The target is the Ig-like V-type domain of mouse CEACAM5: PLQVKIESLPQNVAVGKTVLLLVHNLPEDFQAFFWYKSAYRRDTYKIAEYKRAMDATILGSAYSSREFIYNNGSMLIIDVTEDDAGYFLLEILREDLKIEKAYIQLHVN

The starting design is a 67-residue minibinder: MREDLREIFYRALRRIGYSEGDAREDAEKLVRALRGQLPYSEYFRARPDLREEFIKGLIEVMREEAQ

Nothing here is measured in the laboratory; all structures and effects on binding are computed predictions.

## Step 1: positions 8, 18 and 34

The binder's edits are Ile8 to Lys, Tyr18 to Leu and Leu34 to Ala. Ile8, in helix 1, touches target Thr18. Of the two loop residues, Leu34 meets target Phe68 and Tyr18 has no lasting contact.

Predicted binding is improved, and this becomes the parent sequence for further edits. Lys8 and Ala34 keep the same partners, while binder Glu52 gains a hydrogen bond to target Asn71. No single edit can be credited.

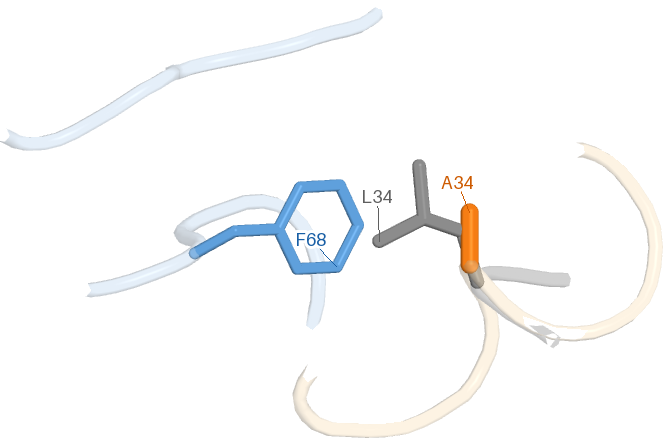
Leu34 to Ala beside target Phe68, with the old side chain gray, the new one orange and the target blue. Dashes in these pictures mark polar contacts in a single prediction; the text follows the consensus of the predictions, so the two can differ.

## Step 2: positions 37, 38 and 66

Gln37 to Ser and Leu38 to Ile alter helix 3 residues without steady target partners. Ala66 to Ser, in helix 4, alters a contact with target Pro10.

The variant scores below the parent sequence and is dropped. Ser66 still meets that proline, though its hydroxyl may suit the nonpolar ring less well.

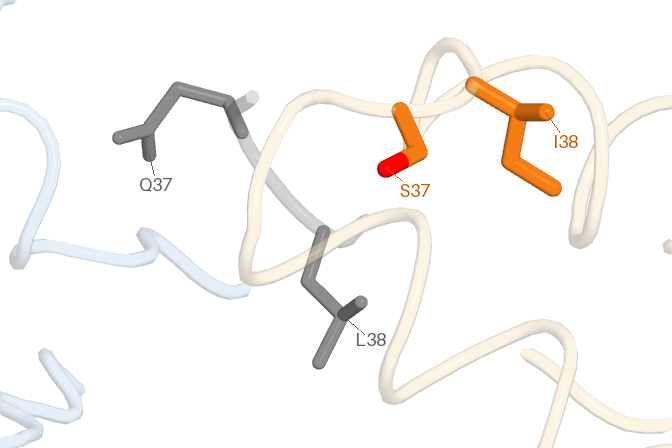
Gln37 to Ser and Leu38 to Ile, with the old binder overlaid on the new pose.

## Step 3: positions 4 and 62

Asp4 to Arg accompanies Met62 to Arg. Asp4, in helix 1, grazes target Lys17 and Thr18; Met62, in helix 4, nestles among target Leu9, Thr18, Val19 and Leu20.

The predicted effect is strongly negative, and the binder cannot be placed reliably. Burying a charge in that largely hydrophobic patch is a likely cause, although Arg4 may contribute.

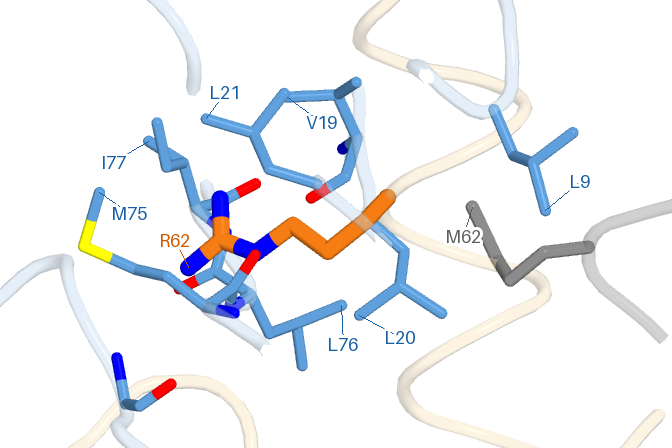
Met62 to Arg on the earlier pose, near target Leu9, Val19, Leu20 and Leu76.

## Step 4: positions 39, 40 and 52

Pro39 to Asp and Tyr40 to Phe change helix 3 residues that lack stable contacts in this parent sequence. Glu52 to Arg changes the helix 4 partner of target Asn71.

This comes out far behind in the prediction, with no dependable binding arrangement. The charge reversal, or losing a proline that shapes helix 3, could be responsible.

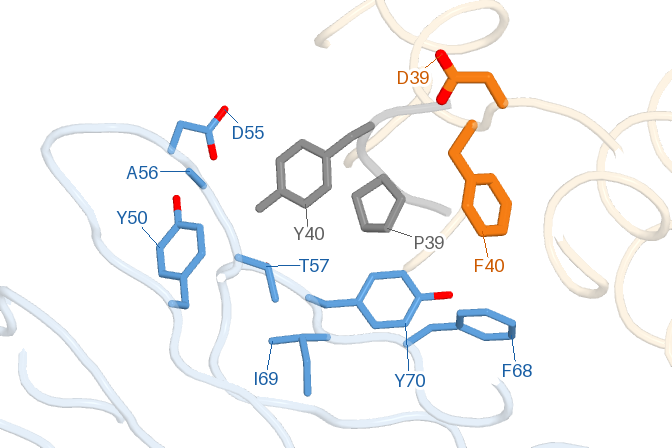
Tyr40 to Phe and Pro39 to Asp on the earlier pose, near target Asp55, Phe68 and Tyr70.

## Step 5: positions 1, 29 and 37

The edits are Met1 to Ser, Lys29 to Ala in helix 2, and Gln37 to Ala. Only the terminal Met1 has a steady partner, target Asp79.

Predicted binding is reduced. Ser1 makes a backbone hydrogen bond to that aspartate, which perhaps fails to replace the packing of the longer methionine.

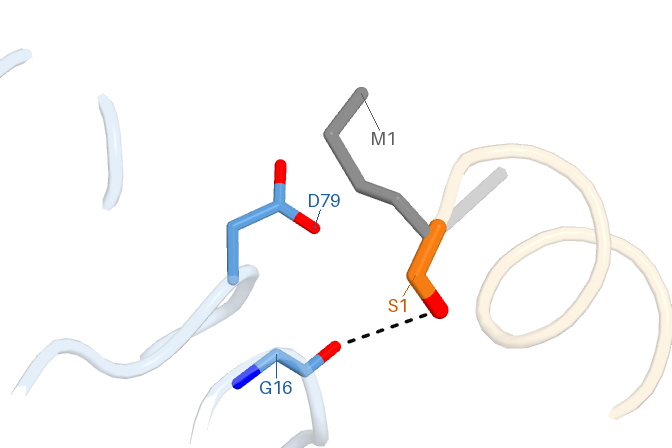
Met1 to Ser beside target Gly16 and Asp79.

## Step 6: positions 37 and 55

Gln37 to Asn, at a position with no settled contact, joins Ile55 to Glu. Ile55, in helix 4, rests against target Tyr70.

The pair scores far below the parent sequence. Glu55 still meets the tyrosine, Asn37 brushes target Tyr63, and binder Asp4 gains a hydrogen bond to the target's Thr18 backbone. However, binder Glu52 and Leu58 lose target Asn71 and Leu76, respectively. A carboxylate probably makes a poor partner for the aromatic ring.

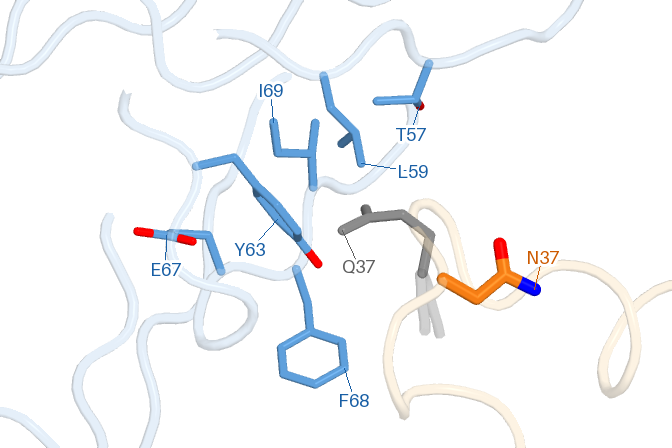
Gln37 to Asn near target Thr57, Leu59 and Tyr63.

## Step 7: positions 37 and 55 again

Now the edits are Gln37 to Lys and Ile55 to Ala, shortening the side chain on target Tyr70.

The predicted effect is strongly negative. Ala55 still reaches the ring and binder Leu38 gains target Leu59, but binder Ala34 and Glu52 lose their contacts. Together, steps 6 and 7 suggest that position 55 needs nonpolar bulk, though both also change Gln37.

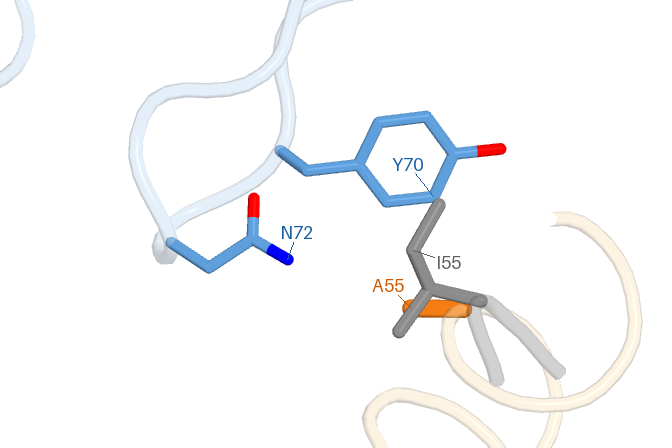
Ile55 to Ala beside target Tyr70 and Asn72.

## Step 8: positions 8 and 59

Lys8 to Ile restores the original neighbor of target Thr18, while Ile59 to Asn changes the helix 4 residue lying against target Leu22.

Predicted binding is greatly reduced, and the binder's placement becomes uncertain. The likelier cause is Asn59, since a polar amide gives up water to face a leucine that offers no hydrogen bond in return.

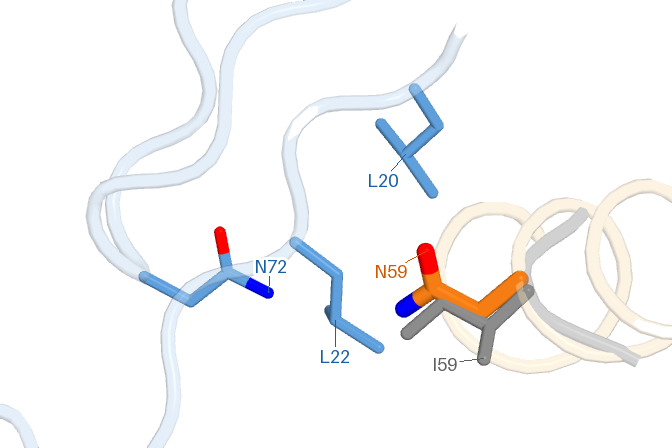
Ile59 to Asn on the earlier pose, near target Leu20, Leu22 and Asn72.

## Step 9: positions 4, 51 and 59

This step combines Asp4 to Phe, Arg51 to His and Ile59 to Asp. Asp4 skims target Lys17 and Thr18, Arg51 in helix 4 forms a salt bridge with target Asp55, and Ile59 covers target Leu22.

It falls far behind in the prediction, leaving no trustworthy complex. Histidine, mostly neutral, probably cannot sustain the salt bridge, and position 59 again turns polar.

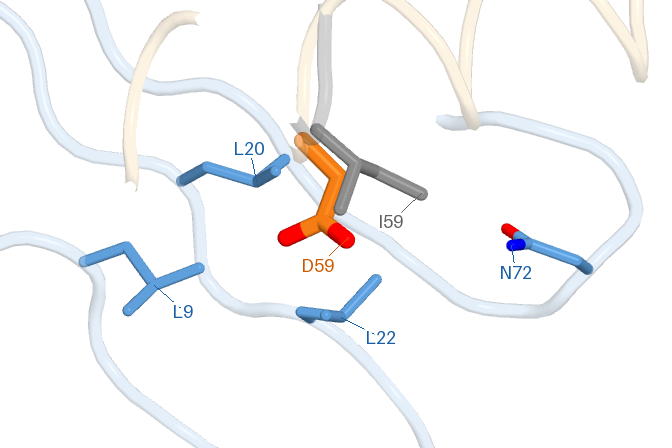
Ile59 to Asp near target Leu9, Leu20 and Leu22.

## Step 10: positions 8 and 40

Lys8 to Glu reverses the charge beside target Thr18, and Tyr40 to Arg replaces a ring that currently has no steady partner.

The variant scores below the parent sequence. The binder shifts, and neither new residue holds a contact. Losing the threonine contact may explain part of this.

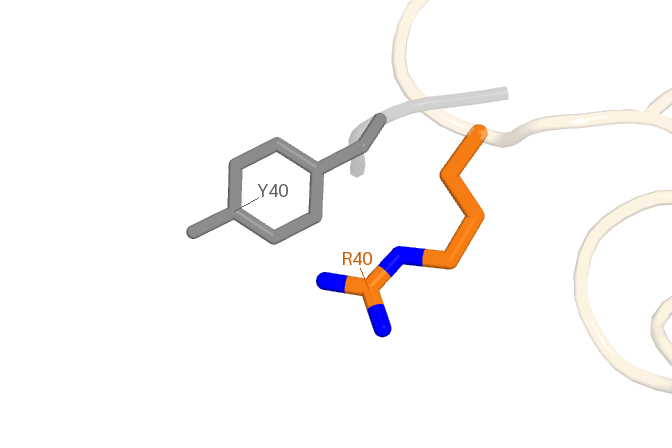
Tyr40 to Arg, with the old binder overlaid on the new pose.

## Step 11: positions 8, 36 and 39

The edits are Lys8 to Asn, Gly36 to Phe and Pro39 to Leu. Lys8 touches target Thr18; the others sit where a loop enters helix 3, without lasting target contacts.

The predicted effect is heavily negative, with no reliable placement. Glycine and proline have unusual backbone preferences, so replacing them may distort this turn.

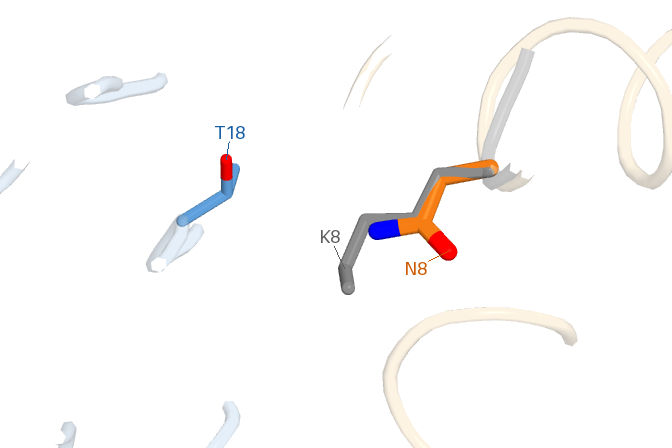
Lys8 to Asn beside target Thr18.

## Step 12: positions 52 and 62

Glu52 to His changes the partner of target Asn71, and Met62 to Tyr puts a ring at the patch around target Val19 and Leu20.

Predicted binding is sharply reduced, and no clear docking emerges. As with arginine, tyrosine may not fit where flexible, nonpolar methionine does, though His52 could share the blame.

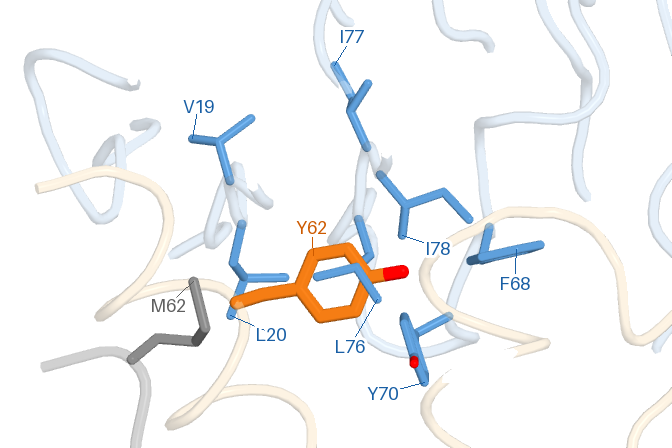
Met62 to Tyr on the earlier pose, near target Val19, Leu20 and Leu76.

## Step 13: positions 55, 58 and 59

Ile55 to Leu, Leu58 to Met and Ile59 to Val alter the helix 4 contacts with target Tyr70, Leu76 and Leu22, respectively.

Predicted binding is essentially unchanged, so the parent sequence stays. The binder shifts but keeps these contacts, and Leu55 also reaches target Leu20 and Ser74. Binder Glu3 now touches target Lys17 and hydrogen-bonds to target Thr18, while binder Glu52 loses its bond. This face seems to tolerate reshaping if it stays hydrophobic and reasonably bulky.

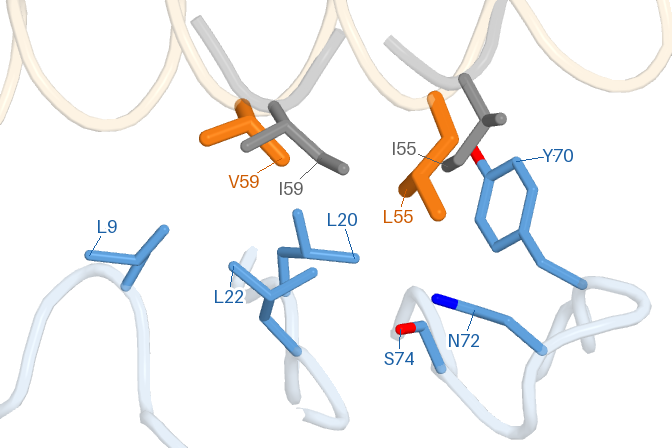
Ile55 to Leu and Ile59 to Val near target Leu20, Leu22, Tyr70 and Ser74.

## Step 14: positions 4 and 9

Asp4 to Arg and Phe9 to Leu both fall in helix 1. Asp4 lightly touches target Lys17 and Thr18, and Phe9 leans on target Leu76.

The result scores far below the parent sequence, with its position on the target unresolved. Leucine may underfill the ring's space, or the target's lysine may repel Arg4, which also appears in step 3.

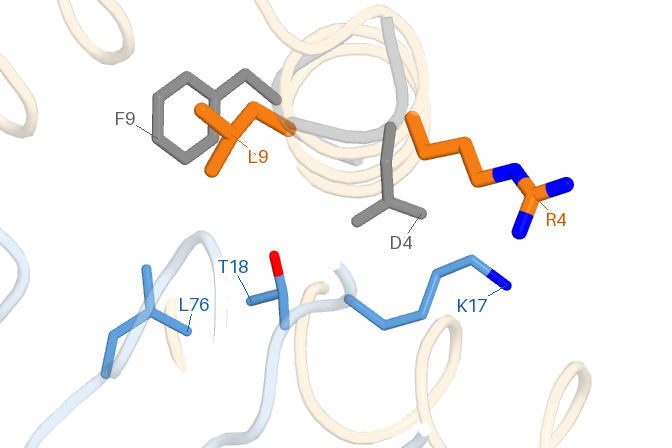
Asp4 to Arg and Phe9 to Leu near target Lys17, Thr18 and Leu76.

## Step 15: positions 8 and 41

Lys8 to Ile, beside target Thr18, is paired with Ser41 to Lys, at a helix 3 position lacking a steady partner.

This comes out ahead in the prediction and becomes the parent sequence. Ile8 keeps the threonine contact, and Lys41 hydrogen-bonds to the backbone of target Asp55, probably thanks to its longer reach. Binder Arg2 gains a salt bridge with target Asp79, and binder Gln37 a backbone hydrogen bond to target Tyr63. Binder Glu52 loses its bond, which therefore looks dispensable. Neither edit is isolated, but the result further implicates Asn59 in step 8.

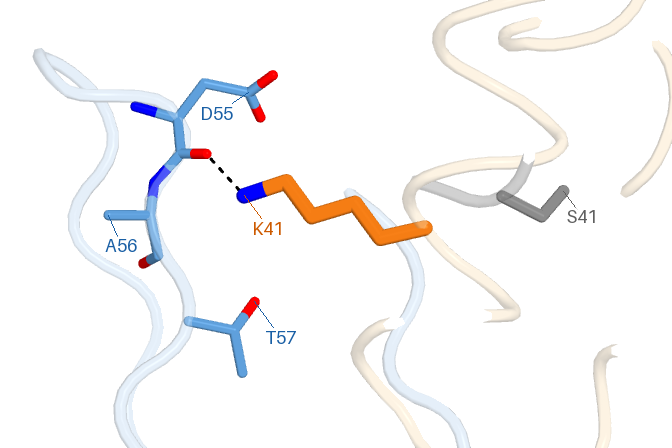
Ser41 to Lys beside target Asp55, Ala56 and Thr57.

## Step 16: positions 37 and 54

The edits are Gln37 to Met and Phe54 to Val. Gln37 now lies against target Thr57, Leu59 and Tyr63, hydrogen-bonding to that tyrosine and to the backbone of target Ile69. Phe54, in helix 4, meets target Tyr70.

The predicted effect is strongly negative, and the binding geometry is uncertain. Methionine lacks glutamine's amide and valine offers less surface than a ring, so either loss could matter.

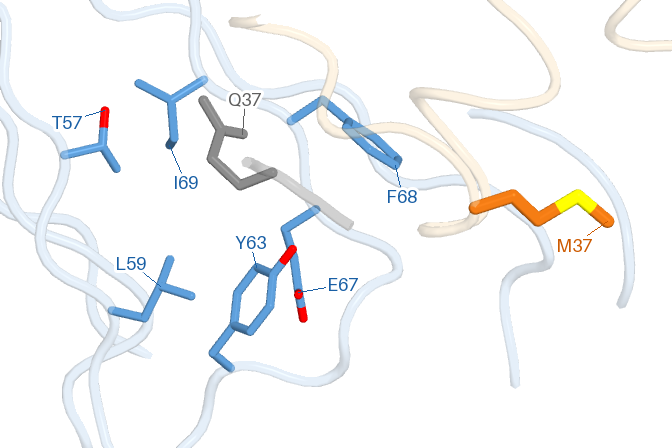
Gln37 to Met on the earlier pose, near target Thr57, Leu59, Tyr63 and Ile69.

## The resulting design

The best design, from step 15, scores far above the start in predicted binding and carries Tyr18 to Leu, Leu34 to Ala and Ser41 to Lys: MREDLREIFYRALRRIGLSEGDAREDAEKLVRAARGQLPYKEYFRARPDLREEFIKGLIEVMREEAQ

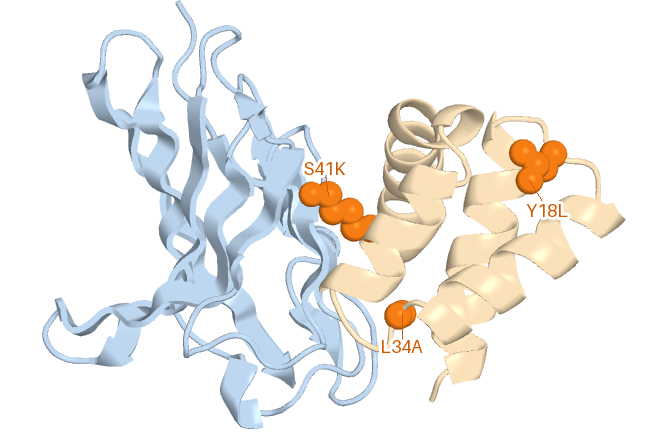
The whole complex, with the target pale blue, the binder pale orange and side chains differing from the start as orange spheres.

The predictions favor a hydrophobic binder face across the target's strands. On helix 4, that means methionine at 62 for the patch around target Val19 and Leu20, and sizable nonpolar residues at 54, 55, 58 and 59 for target Tyr70, Leu76 and Leu22. Binder Leu5, Ile8, Phe9 and Tyr40 extend the face over target Ile78, Thr18, Leu76 and Phe68.

Around it, they favor long polar side chains: binder Arg2, Arg51 and Arg63 opposite target Asp79, Asp55 and Glu7, with binder Gln37 and Lys41 reaching the target's backbone.

With the caution that every edit came in combination, they argue against polar residues at binder positions 55 and 59, alanine at 55, arginine or tyrosine at 62, arginine at 4, shrinking Phe9 or Phe54, and replacing Gly36 or Pro39.